Interviewer: A tryptophan on a loop stands out in this site, on a bacterial four-helix bundle protein of the ClbS/DfsB family. The binder is a nanobody.

The target is: MRTYSDKNELKEEVLKSYKKYIAEFNDIPEKLKDLRIDEVDRTPAENLAYQVGWTTLILKWESDEQSGLEVKTPTETFKWNQLGELYQHFTETYASLTIKELTAQLNDNVDAIGNMIDSMSDEVLFKPHMRNWADSATKNAVWEVYKFIHINTVAPFGTFRTKIRKWKKVALK

The starting binder is: QLQLVESGGGLVQAGGSMRLSCAASRNIIDYEMGWHRQAPGKQRELVAKINPFSTEYADSVKGRFTISRDNTKNTVYLQMNSLKVEDTAVYYCAARANYEKDLYWGQGTQVTVSS

How do they meet?

Designer: That tryptophan, target W143, touches binder D30 in CDR1 and P52 and F53 in CDR2. CDR2 also hydrogen bonds to target N140, while CDR3 reaches the helix carrying target T159. Numbering is sequential along each chain, not an antibody scheme. All structures and binding changes here are computed predictions, not laboratory measurements.

Interviewer: Take K101H, in CDR3. The binder's lysine lies against target D41 and hydrogen bonds to it, but is also near target R36. What happens?

Designer: Predicted binding is improved, so this mutant becomes the reference, the design on which swaps are made and judged. H101 has no persistent contact. Binder D30 gains a hydrogen bond to target W143 and a salt bridge to K147, while binder N27 and I29 lose contacts with target M1. Removing a positive charge near R36 plausibly relieves repulsion.

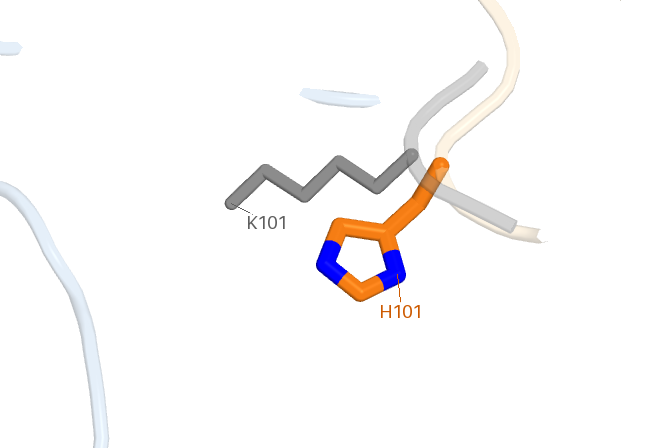
K101H, with the old binder overlaid on the new pose, the old side chain gray and the new orange; target residues, blue in close-ups, are too distant to appear here. Each close-up shows one of several predicted models, with close polar atoms joined by dashes; the text goes by what most predictions agree on, which may be fewer bonds.

Interviewer: What about I28V, shortening a CDR1 residue that makes no consistent contact with the target?

Designer: It is predicted to be neutral, and the reference keeps I28. Valine makes no lasting contact either. Binder D30 loses its two polar links, while binder E100 pairs with target K163 but approaches the like-charged D41. Those shifts may offset each other.

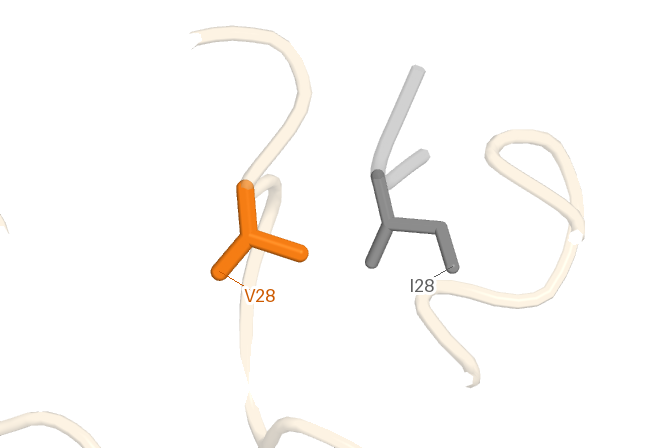
I28V, with no target residue near enough to draw.

Interviewer: Binder D30 touches target M1 and W143, hydrogen bonds to W143 and pairs with K147. How does D30G fare?

Designer: Predicted binding is sharply reduced, and the binder has no reliable placement. Glycine removes the side chain and loosens the backbone, and either could matter.

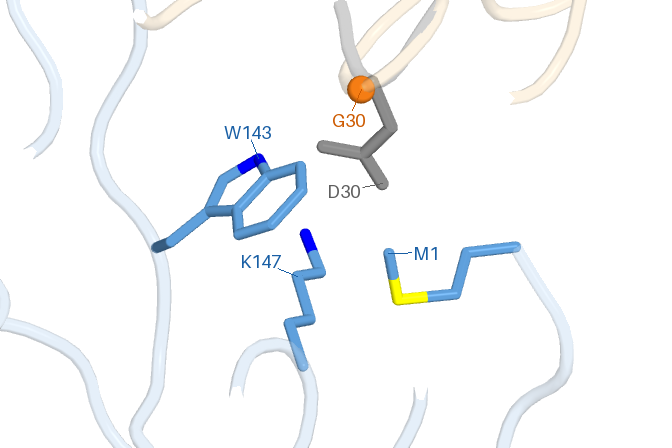
D30G overlaid on the reference pose, with target M1, W143 and K147.

Interviewer: And D30N, which offers those same partners a similar shape without the charge?

Designer: This is also expected to be a far weaker binder, with no dependable pose to inspect. Since asparagine preserves the size, the carboxylate itself seems important. D30 stays.

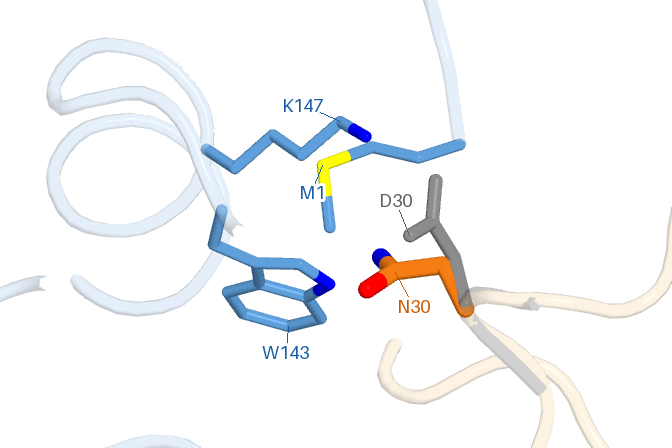
D30N overlaid on the reference pose, beside target M1, W143 and K147.

Interviewer: In CDR2, T55 hydrogen bonds to target N140. What does T55Y do?

Designer: The modelled interface deteriorates. Tyrosine rests against N140 without the hydrogen bond, and binder D30 loses its polar links too. The ring probably carries the hydroxyl too far out to replace threonine's.

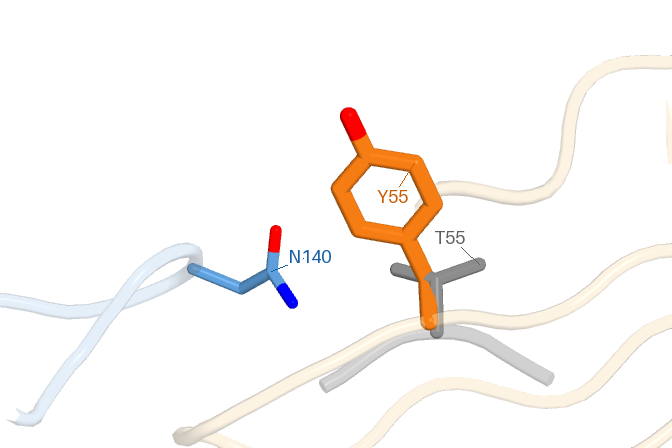
T55Y beside target N140.

Interviewer: T55S keeps a short hydroxyl side chain facing N140 and drops the methyl. How does that compare?

Designer: It is predicted to be deleterious. Serine retains the hydrogen bond, although binder D30 again loses its polar links. The bond alone is apparently insufficient, and threonine's branching may help set the local shape.

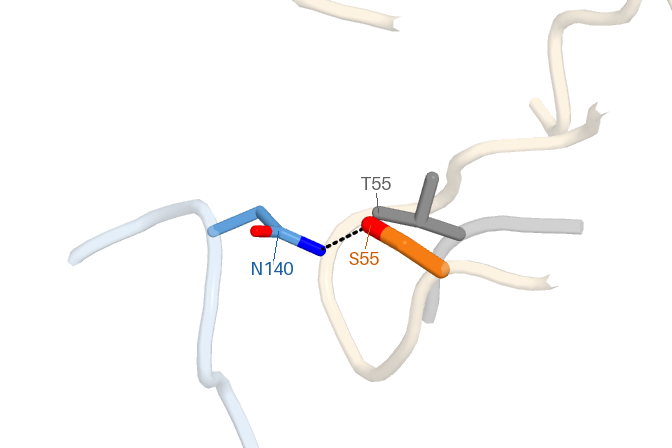
T55S beside target N140.

Interviewer: Next door, binder S54 hydrogen bonds to target N140 through its backbone. What about S54T?

Designer: Predicted binding is essentially unchanged, so S54 remains. Threonine keeps the backbone bond and adds contact with target W80 and N81, without evident benefit. A bond made by the backbone may explain why either side chain serves.

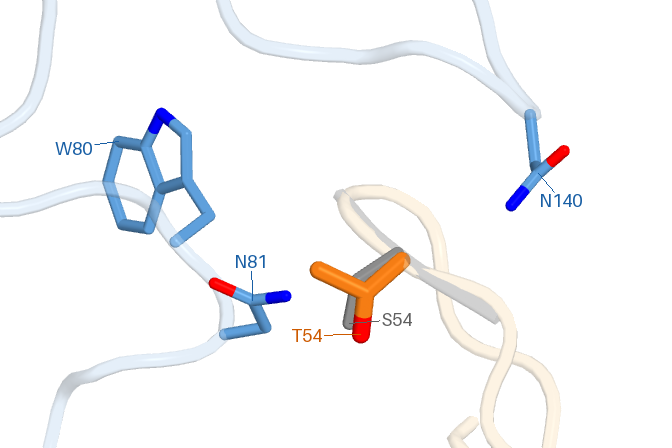
S54T with target W80, N81 and N140.

Interviewer: Binder P52 sits against target W143, and its backbone hydrogen bonds to those of K139 and N140. What follows from P52H?

Designer: The swap is predicted to destabilize the complex severely, leaving no trustworthy pose. Proline likely holds CDR2 in shape for that backbone pairing, whereas histidine is bulkier and restrains the backbone less.

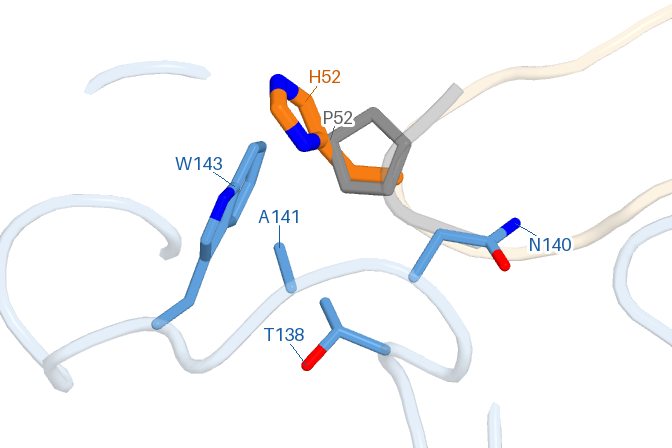
P52H with target T138, N140, A141 and W143.

Interviewer: Back at binder T55, the hydrogen bond partner of target N140, T55I keeps the branching but is nonpolar. What is the result?

Designer: Predicted binding is reduced. Isoleucine only grazes N140 and has no hydroxyl to offer it. Together with tyrosine and serine, this suggests the position needs both a hydroxyl and a compact, branched shape.

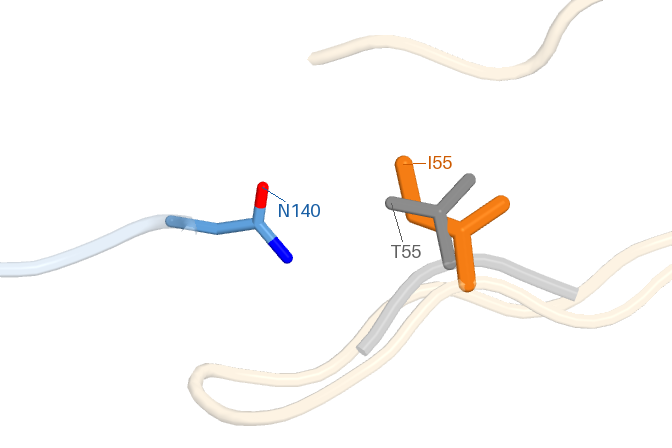
T55I beside target N140.

Interviewer: In the reference, CDR3 residue N98 just brushes target W143. How does N98L do?

Designer: The modelled interface improves, and the reference now carries K101H+N98L. Leucine makes only light contact with target Y50, Y87 and W143. A nonpolar side chain may suit these aromatic surroundings, though such faint contacts explain little. Binder D30 loses its hydrogen bond and salt bridge here too, so their loss alone need not be costly.

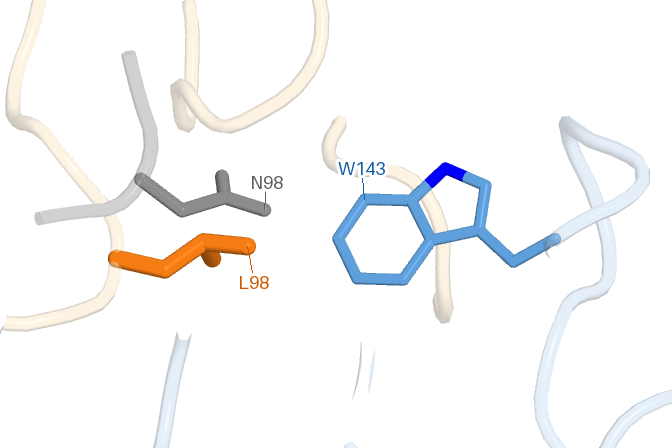
N98L beside target W143.

Interviewer: On this new background, binder T55 still hydrogen bonds to target N140. What does T55Y do here?

Designer: The mutant is again expected to be a weaker binder. Tyrosine trades the hydrogen bond for simple contact, and binder E56 leaves target N81. In CDR3, L98 gains a backbone bond to target Y87, and Y99 meets target Y50 and F160, but these apparently fail to compensate.

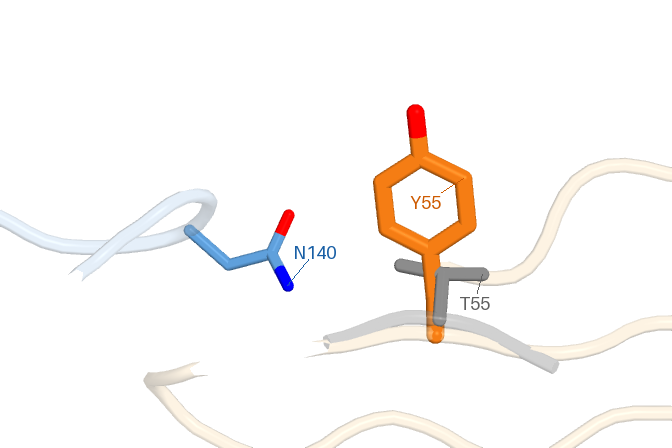
T55Y on the K101H+N98L background, with target N140.

Interviewer: Binder F53 nestles among target W80, A137, T138, W143 and F148. What happens with F53S?

Designer: It is predicted to be highly deleterious, and no convincing bound arrangement emerges. A small, polar serine presumably leaves this largely aromatic pocket unfilled.

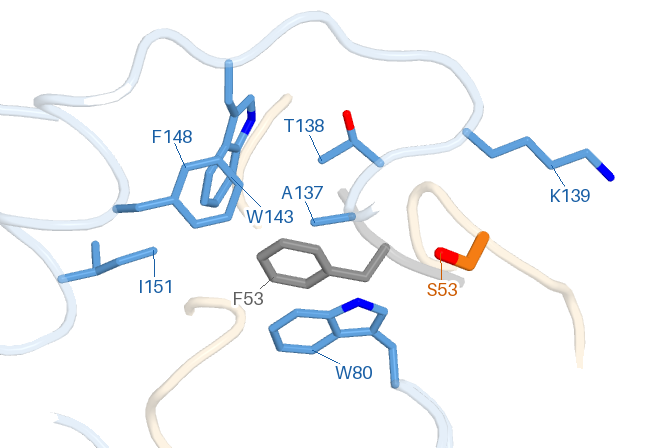
F53S with target W80, A137, T138, K139, W143, F148 and I151.

Interviewer: In CDR1, I29 leans on target M1. What about trimming it by one carbon with I29V?

Designer: That is predicted to be beneficial, and the reference becomes I29V+N98L+K101H. Valine keeps M1 and also reaches target W143 and K147. The smaller side chain may let the loop settle closer to the target.

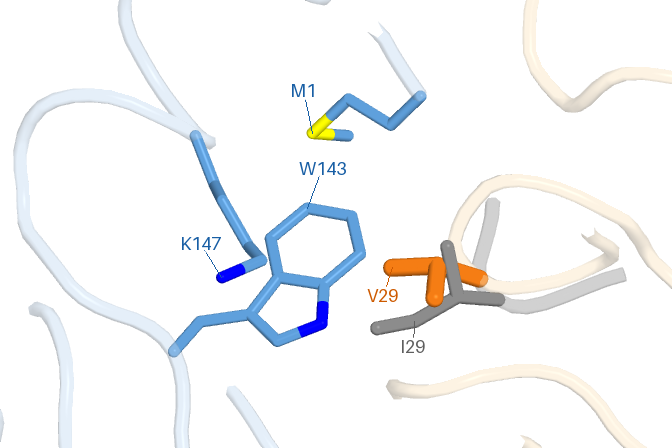
I29V with target M1, W143 and K147.

Interviewer: Binder D30 now touches only target M1. How does D30T turn out?

Designer: Predicted binding is greatly reduced, and the pose becomes uncertain. Glycine, asparagine and threonine all remove the negative charge, which may complement the area around target K147 or support the loop's shape. The single contact with M1 does not explain so large an effect.

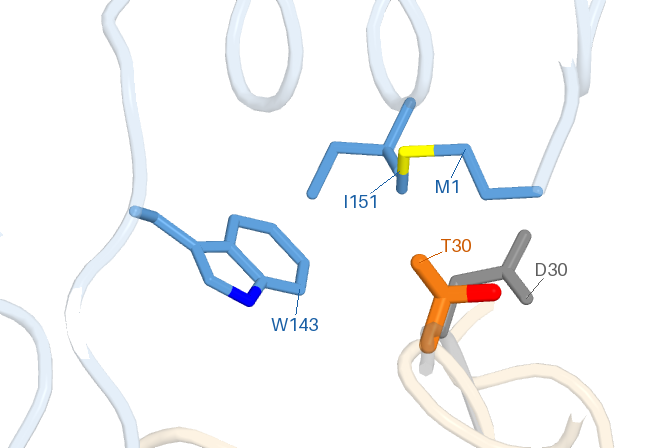
D30T overlaid on the reference pose, with target M1, W143 and I151.

Interviewer: F53W puts a larger aromatic where the binder's phenylalanine meets target W80, A137, T138, W143 and F148. What is the prediction?

Designer: The modelled interface deteriorates badly. Tryptophan stays in the pocket, losing target A137 and gaining I151, while binder P52 picks up target T138. These contacts do not make the penalty obvious. With serine also disfavored, I infer that the pocket closely matches phenylalanine's size and shape.

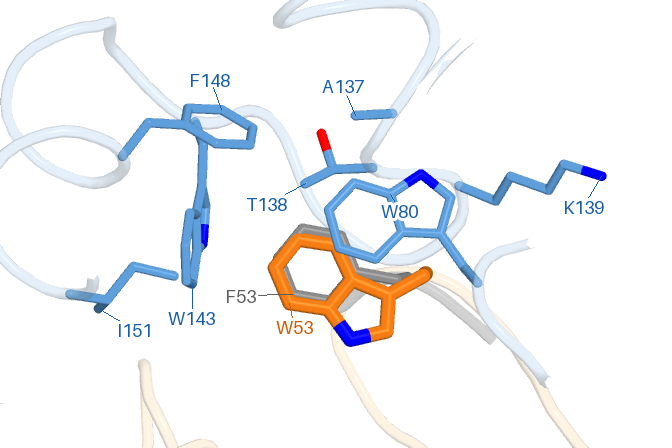
F53W with target W80, A137, T138, K139, W143, F148 and I151.

Interviewer: In CDR3, Y99 lies on target A155, P156 and T159. What does Y99L do?

Designer: It is expected to give a much weaker binder. Leucine keeps A155 and P156 but exchanges T159 for target I151. Binder L98 gains contact with target W143, while binder N27 loses its bond to M1 and V29 loses M1 and W143. Tyrosine's long, flat side chain may cover the helix in a way that also keeps CDR1 seated.

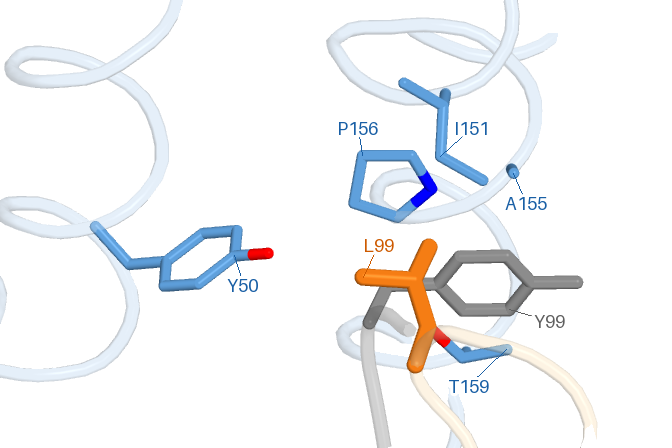
Y99L with target Y50, I151, A155, P156 and T159.

Interviewer: Binder E100 also rests against target T159. And E100S?

Designer: The swap is predicted to destabilize the complex, so E100 stays. Serine has no sustained contact, probably because it is too short to reach T159, though the lost charge could also contribute.

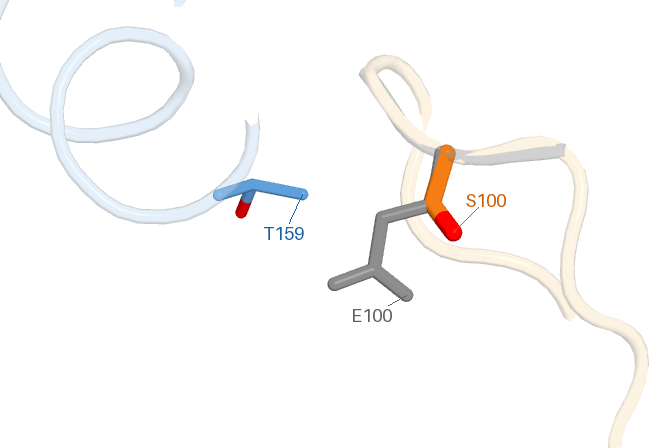
E100S beside target T159.

Interviewer: Which design ranks highest overall?

Designer: I29V+N98L+K101H, whose predicted binding is greatly improved over the start, with a confidently modelled interface.

Its sequence is: QLQLVESGGGLVQAGGSMRLSCAASRNIVDYEMGWHRQAPGKQRELVAKINPFSTEYADSVKGRFTISRDNTKNTVYLQMNSLKVEDTAVYYCAARALYEHDLYWGQGTQVTVSS

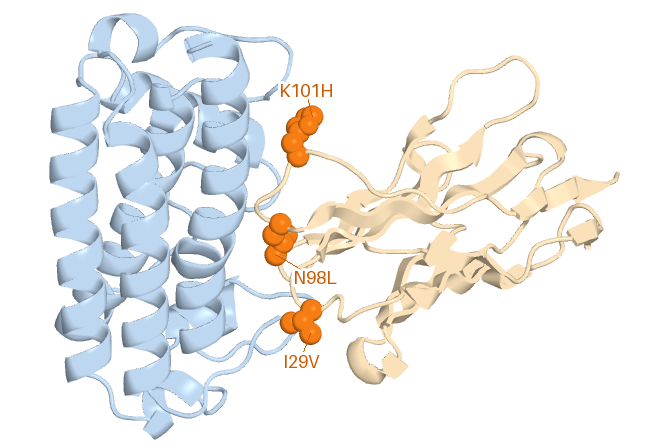
The whole final complex, with the target pale blue, the binder pale orange and the side chains changed by I29V+N98L+K101H as orange spheres.

Interviewer: So what does this target want from a binder?

Designer: The predictions favor a closely fitted CDR2. Binder F53 fills the pocket lined by target W80, W143 and F148, P52 pairs its backbone with target K139 and N140, and T55 offers N140 a hydroxyl on a small, branched side chain. Binder position 54 accepts serine or threonine.

In CDR1, they favor a compact valine at 29 against target M1, W143 and K147, and aspartate at 30. In CDR3, they favor leucine at 98 near the target's aromatics, tyrosine at 99 and glutamate at 100 along the helix bearing target T159, and histidine over lysine at 101.

They disfavor removing the charge at binder position 30, exchanging P52 for histidine, shrinking or enlarging F53, replacing T55, giving up the ring at 99 and shortening E100.